# Side-chain swaps in a nanobody against a Bacilli molecular chaperone

The target is a molecular chaperone from Bacilli.

Target sequence: MKINITKLGLRKKSAEVKTTVGVVEKAQNLQIQLLKSDAVDFTNDDPLAVLETQKKMVQGLLQFMIDIFKLSDKEVEKIKSTLDFTDFQNFMAYVLFRFQGMSDEDWETVTKQQTEESADPKESN

Starting nanobody, numbered sequentially rather than by an antibody scheme: EVQLVESGGGLVQPGGSLRLSCAASGFTLRLTPMSWVRQAPGKGLEWIGRIAKQDLTVYNPSLESLVTISRDNSKNTLYLQMNSLRAEDTATYYCARPRDPFSLVGGGAKRYWGQGTTVTVSS

Predicted starting complex, target first:
């Protein structure tokens, strides 16, 4: 599977990822954990528990990215020091979307539609 | 403007079933992750479950056999089906949407909420 990695700010623009049973299983487990983390966010009655859950999710997302793109320690340090956290999360949302069998064109369609539907018009029409 | 309006609550006998609705406006539901939560009188929030794209759902393990989350995109409406209701299911039920649906981590603290719908399970 070919994934666009331009947003990582590395020299490579794309990566070929082998969709082995093991890689697919890791992607599915991560997606399930992300959906379940919603429970901790809603309780909010223990700020430390919320922070620990968020830390574990960031670590899990980062490790998955390292594993599937086979990033070197130098590349990881560059990403950690230069990539905005919001951009990192949006990139990982894109990666997981591709593991669900969606194309780059599907992603562009989904994000454009959701942005247009979620935004108020900037001008009166 | 994003709005969420829950409905379908009321008085139900133990063992009964009830379907709650969450009417969404100001955004398209089909691609937005949505959650159901509840709050029993005098207690904190309890997470019921979440529905994401392609109707992937995850549930609170303690409620999984009793609840089903679904949606009808043509009506822009989210549903919570509850079965085998018991007195401990008496609560105000809320639907919620993240303010940033592309934020995977930490975005859950900021949400759009409905006013809630109250379910009372009593004989």

Every structure and verdict here reflects a computed view of the interface, not a laboratory measurement.

## Candidate 1

Q: Can Q54->G, in CDR2, out-bind the starting template?

A: No, it is predicted to tie. The glutamine rests against target M102, while glycine has no steady partner, so that contact seems to matter little. The template stays.

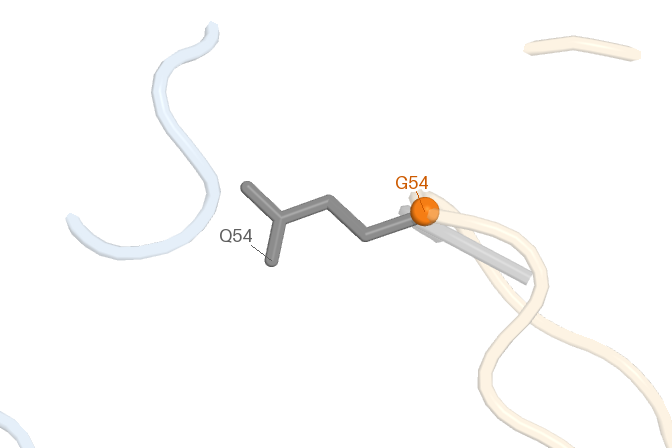
Q54->G, with the old side chain gray and the new residue orange; target residues, blue elsewhere, are too distant to appear. Throughout, dashed lines are the polar contacts of just the one model drawn; the text counts only contacts that most of the models share.

## Candidate 2

Q: With R111->L, in CDR3, does the binder become less sticky?

A: Yes, it is predicted to be less sticky. Arginine forms salt bridges with target D38 and D41 and lies against F42. Leucine cannot pair with those acids, which may explain why no reliable pose emerges. The template keeps R111.

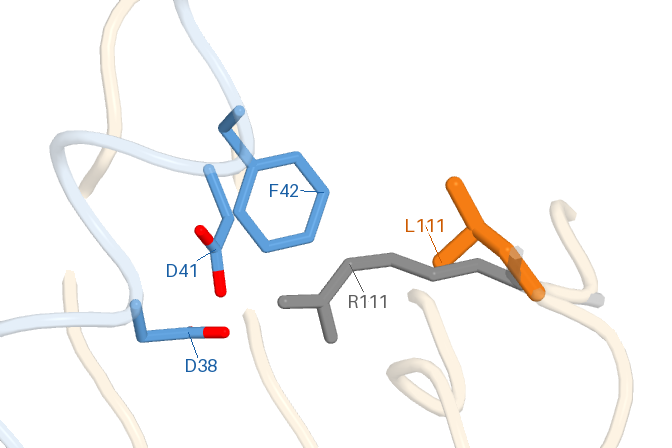
R111->L laid onto the earlier pose, beside target D38, D41 and F42.

## Candidate 3

Q: Is G26->N, in CDR1, beneficial, detrimental or neutral?

A: Neutral, in the prediction. Glycine grazes target E117, and asparagine only brushes Q113 and E117. Neither makes a firm contact, and the swap is dropped.

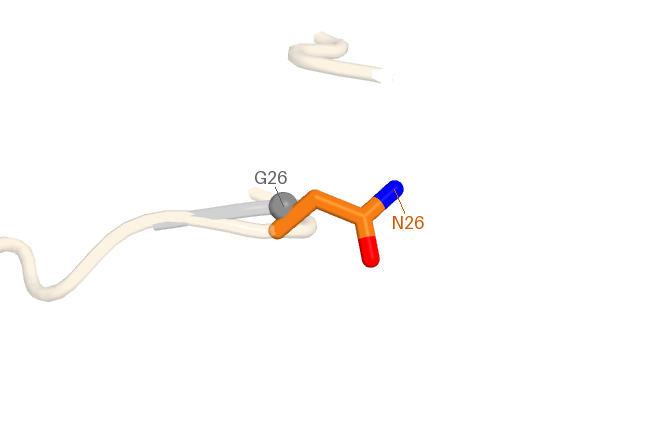
G26->N, with no target residue near enough to draw.

## Candidate 4

Q: Does F102->A, in CDR3, make the association less stable?

A: Yes, the modelled association is less stable. The ring sits against target W107, T111 and Q114, whereas the alanine variant cannot be placed with confidence. A methyl group is probably too short to reach that surface. The template stays.

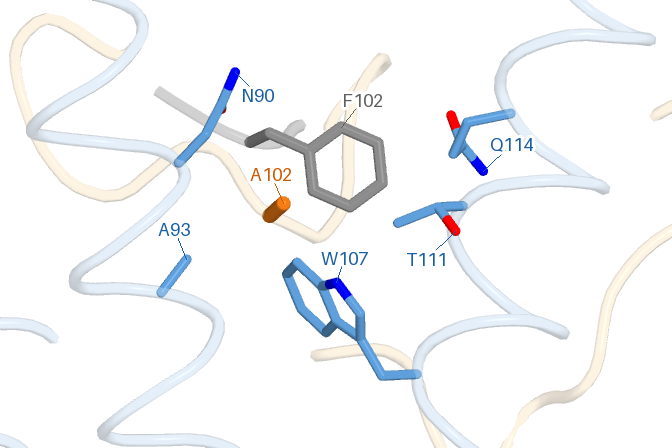
F102->A among target N90, A93, W107, T111 and Q114.

## Candidate 5

Q: Would T32->Y, in CDR1, help or hurt the interaction?

A: It is predicted to help greatly. Threonine has no lasting contact, but tyrosine reaches target V110 and hydrogen-bonds to Q114. Binder G26 and F27 also engage target Q113, and binder R97 bonds to target Q114. The long, hydroxyl-tipped side chain seems to settle the loops against this helix. Y32 joins the template.

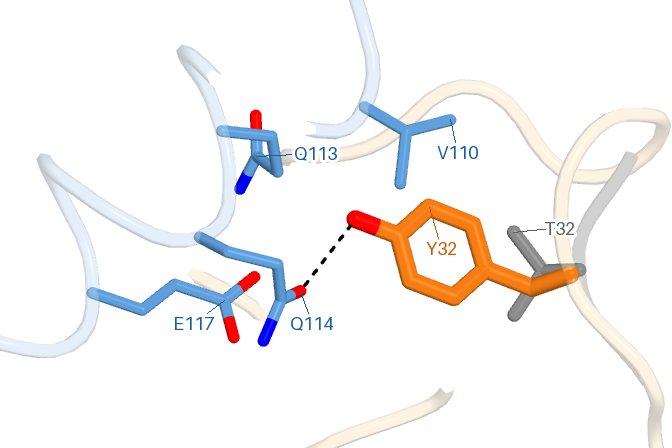
T32->Y beside target V110, Q113, Q114 and E117.

## Candidate 6

Q: Can V58->I in CDR2, with Y112->A in CDR3, out-bind the template?

A: No, it is predicted to fall far short, with no dependable pose. Binder V58 normally touches target I32, L35 and K36, while binder Y112 leans on and hydrogen-bonds to target E117. Crowding by isoleucine or loss of the tyrosine could be responsible. Neither swap is kept.

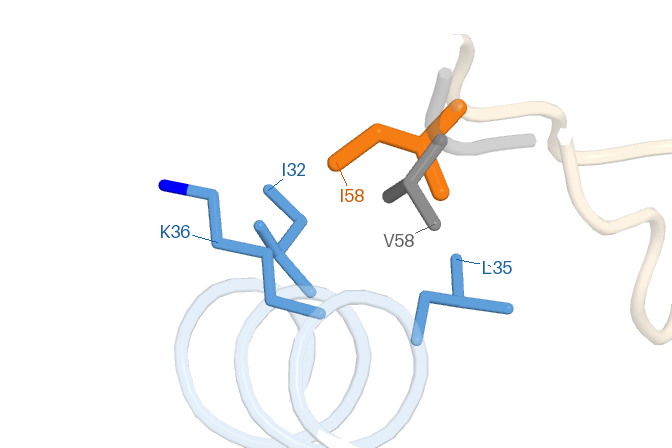
V58->I beside target I32, L35 and K36.

## Candidate 7

Q: With K53->P, in CDR2, does the binder become less sticky?

A: No, it is predicted to become stickier. Lysine touches target F97, Q100 and M102, and proline retains only Q100. Elsewhere, binder E1 gains a salt bridge to target K122 and binder G108 a backbone hydrogen bond to target D41, though binder F102 leaves target T111. The local contacts do not explain the gain; proline may stiffen the loop favorably. P53 enters the template.

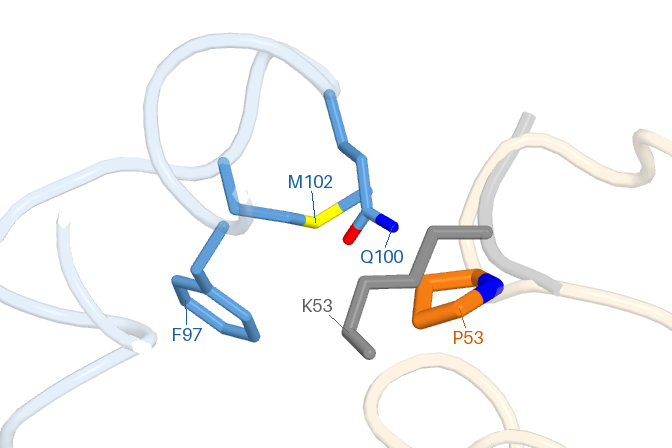
K53->P near target F97, Q100 and M102.

## Candidate 8

Q: Which label fits L56->I in CDR2 plus V105->S in CDR3: beneficial, detrimental or neutral?

A: Neutral, as computed. Isoleucine keeps target L35 but loses I32. Valine contacts target Q54, M57, V58 and F85, with a backbone bond to Q89, while serine merely skims target Q54 and Q89. New contacts elsewhere, including with target M102, may offset these losses. The template is unchanged.

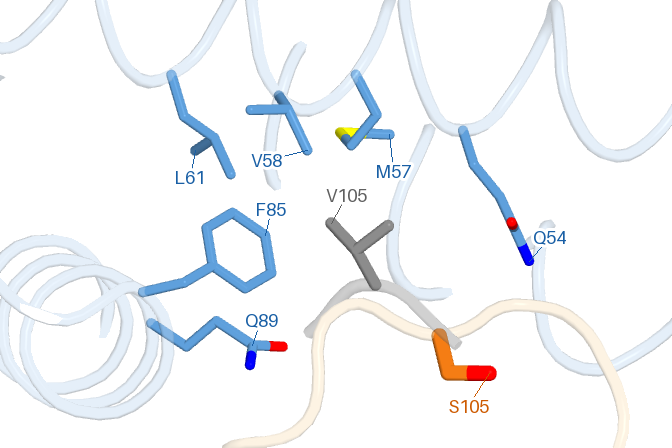
V105->S among target Q54, M57, V58, L61, F85 and Q89.

## Candidate 9

Q: Does R99->S, in CDR3, make the association less stable?

A: No, predicted stability is about the same. Arginine lies along target K122 and E123, bonding to the K122 backbone; serine bonds to E123 instead. Both keep a backbone hydrogen bond to target Q114, perhaps making the side chain secondary. The template retains R99.

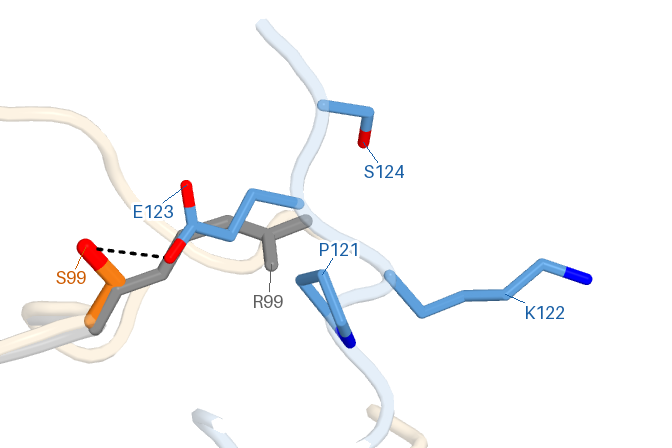
R99->S beside target P121, K122, E123 and S124.

## Candidate 10

Q: Would F102->R with V105->F, both in CDR3, help or hurt?

A: Together they are predicted to help. Arginine keeps target N90, W107 and Q114 but gives up A93 and V110. Binder F105 retains valine's partners and adds packing against target L34, L61 and Q89. The ring plausibly fills this largely hydrophobic pocket better, but neither swap is tested alone. Both enter the template.

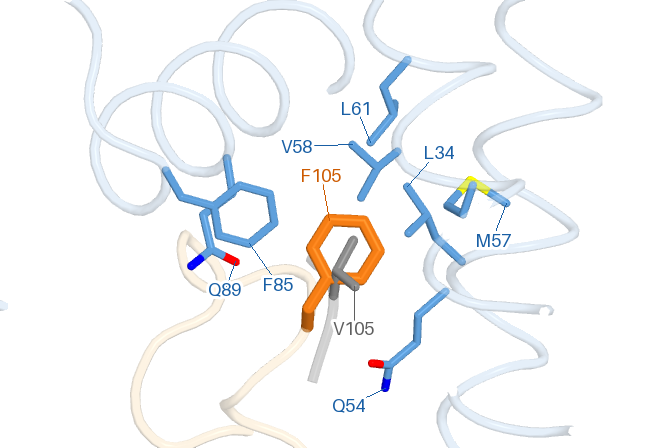
V105->F among target L34, Q54, M57, V58, L61, F85 and Q89.

## Candidate 11

Q: Can S35->F, in CDR1, out-bind the template?

A: No, it is expected to fall short. Serine's hydrogen bond to target D38 gives way to a contact with F42, and binder W47 also loses its hold on target D38. A small polar group appears to suit this acid better than a bulky ring. The template keeps S35.

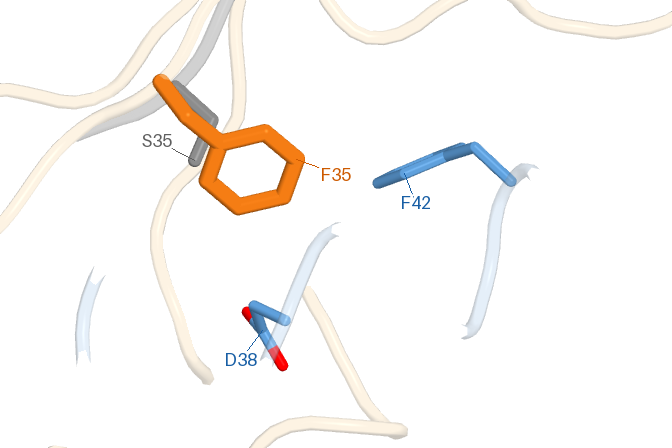
S35->F beside target D38 and F42.

## Candidate 12

Q: With L31->Y, in CDR1, does the binder become less sticky?

A: No, it is modelled as about equally sticky. Tyrosine keeps leucine's contacts with target D106, T109 and V110, adds F97 and M102, and hydrogen-bonds to D106. However, binder Y32, P53 and D100 each lose a contact, possibly cancelling the gain. The template stays.

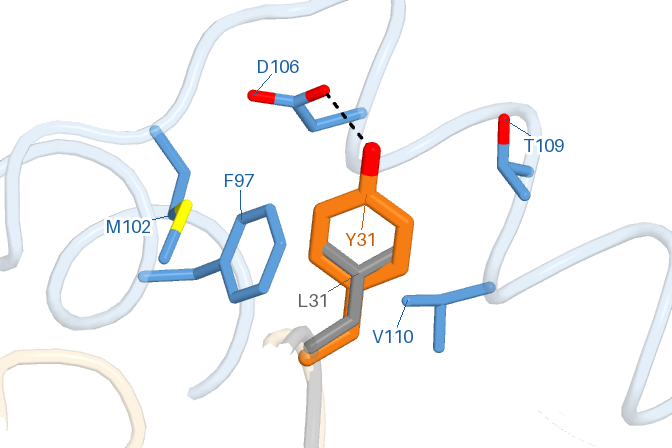
L31->Y among target F97, M102, D106, T109 and V110.

## Candidate 13

Q: Is R50->Y with Q54->T, both in CDR2, beneficial, detrimental or neutral?

A: Strongly detrimental, in the prediction. Tyrosine keeps target L35 but loses D38, and threonine keeps target Q100 but loses the hydrogen bond to Q31. The pose shifts, and binder Y32, S35 and W47 lose hydrogen bonds too. Disruption around target D38 is a plausible cause, though the two effects cannot be separated. Both swaps are dropped.

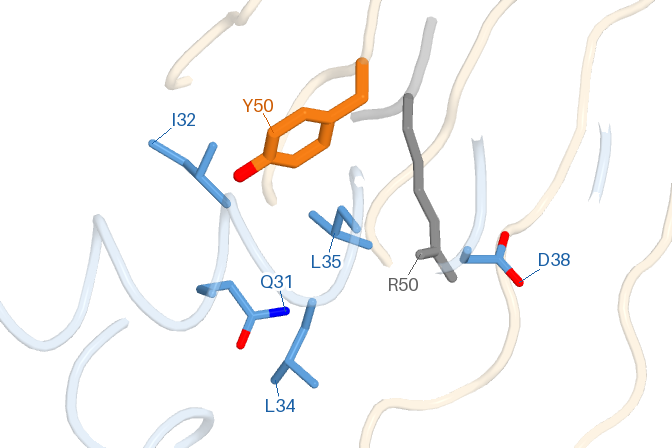
R50->Y near target Q31, I32, L34, L35 and D38.

## Candidate 14

Q: Do G26->L in CDR1 and V58->D in CDR2 make the association less stable?

A: Yes, it is predicted to be far less stable. Leucine loses glycine's backbone bond to target Q113 and only grazes E117. Aspartate keeps target L35 but loses I32 and K36. A charge beside nonpolar residues is probably costly, although either swap may contribute. The template stands.

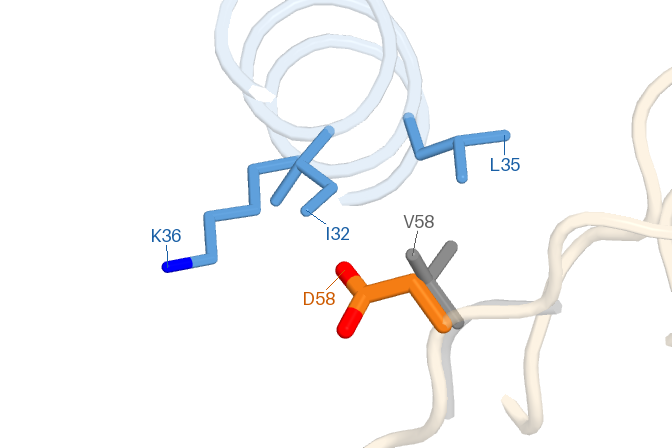
V58->D beside target I32, L35 and K36.

## Candidate 15

Q: Would G106->T, in CDR3, help or hurt?

A: Neither, really, in the prediction. Glycine has no regular partner, and threonine makes only glancing contact with target S37, D38 and D41, apparently too little to matter. The swap is not kept.

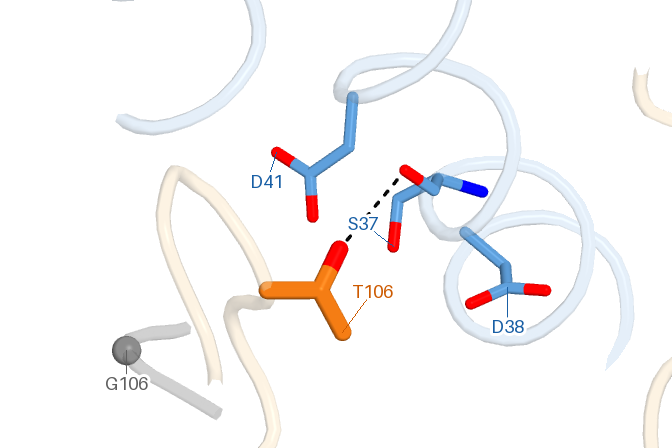
G106->T near target S37, D38 and D41.

## Candidate 16

Q: Can L104->M, in CDR3, out-bind the template?

A: No, the computed result is a tie. Both residues nestle against target L34, Q89, M92 and A93. Methionine adds target L61 but loses the backbone bond to Q89. Either nonpolar side chain seems to fit, and the template keeps L104.

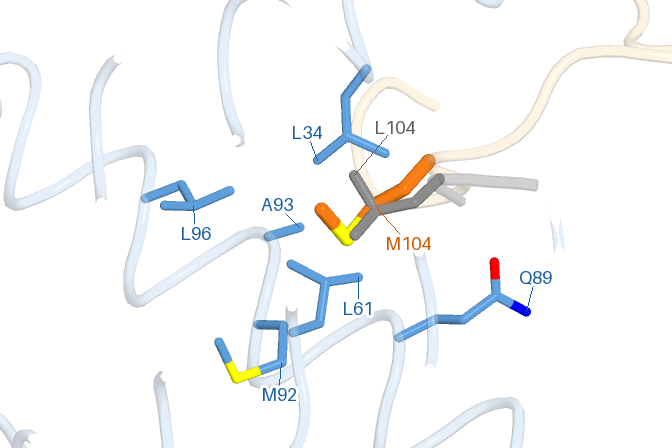
L104->M among target L34, L61, Q89, M92, A93 and L96.

## Candidate 17

Q: With Q54->Y in CDR2 and R97->S in CDR3, does the binder become less sticky?

A: Yes, it is predicted to be far less sticky. Tyrosine keeps target Q100 and trades the Q31 hydrogen bond for contacts with G101 and M102. Serine loses arginine's hydrogen bond to target Q114 and salt bridge to E117. The lost polar links probably matter, but neither swap can be blamed alone. Neither is kept.

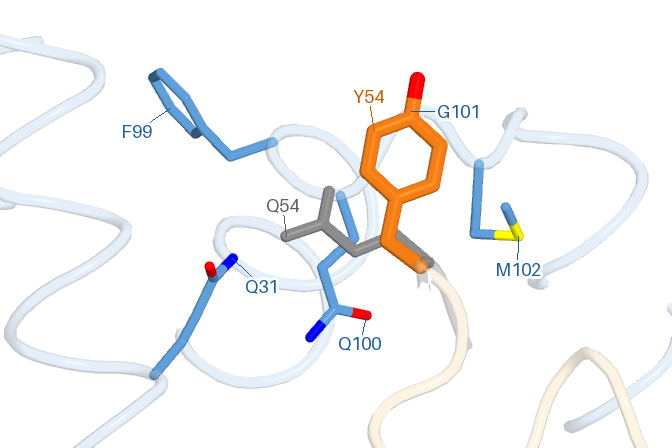
Q54->Y near target Q31, F99, Q100, G101 and M102.

## The resulting design

The best design is candidate 10, which carries T32->Y, K53->P, F102->R and V105->F and is predicted to bind far better than the start.

Final sequence: EVQLVESGGGLVQPGGSLRLSCAASGFTLRLYPMSWVRQAPGKGLEWIGRIAPQDLTVYNPSLESLVTISRDNSKNTLYLQMNSLRAEDTATYYCARPRDPRSLFGGGAKRYWGQGTTVTVSS

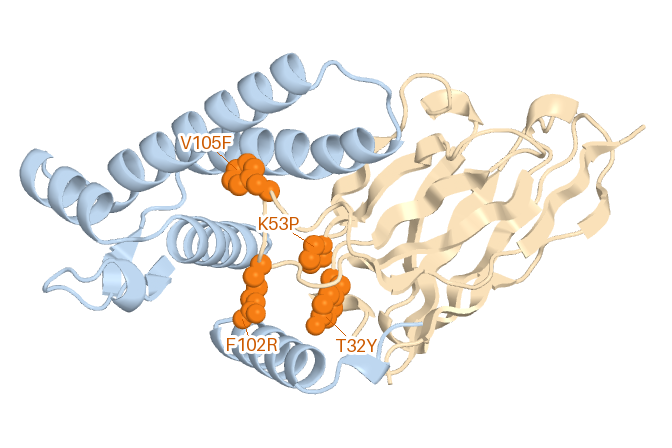
The final complex, with the target pale blue, the binder pale orange and side chains that differ from the start as orange spheres.

## What this target wants

Around target D38 and D41, the predictions favor positive charge and hydrogen bonds, supplied by binder R111, a small polar S35 and W47, with R50 alongside. Framework residues V37, L45, W47 and W113 cover target F42.

Along the target helix from V110 to E117, they favor tyrosine at binder position 32, the largest gain from a single swap. Binder R97 and Y112 add polar links there. Binder position 102 appears to need a long side chain, though not necessarily an aromatic one.

The favored design also has proline at binder position 53, a nonpolar V58 facing target I32 and L35, and hydrophobic residues at binder positions 104 and 105 near target L34. Leucine and methionine serve about equally at 104, while phenylalanine at 105 is supported only together with R102.

The predictions argue against removing the charge at binder position 111, putting a bulky ring at 35 or trimming 102 to alanine. Paired swaps also cast doubt on aspartate at 58 and on replacing R50, R97 or Y112. Extra contacts at one position, as with binder Y31, need not improve predicted binding.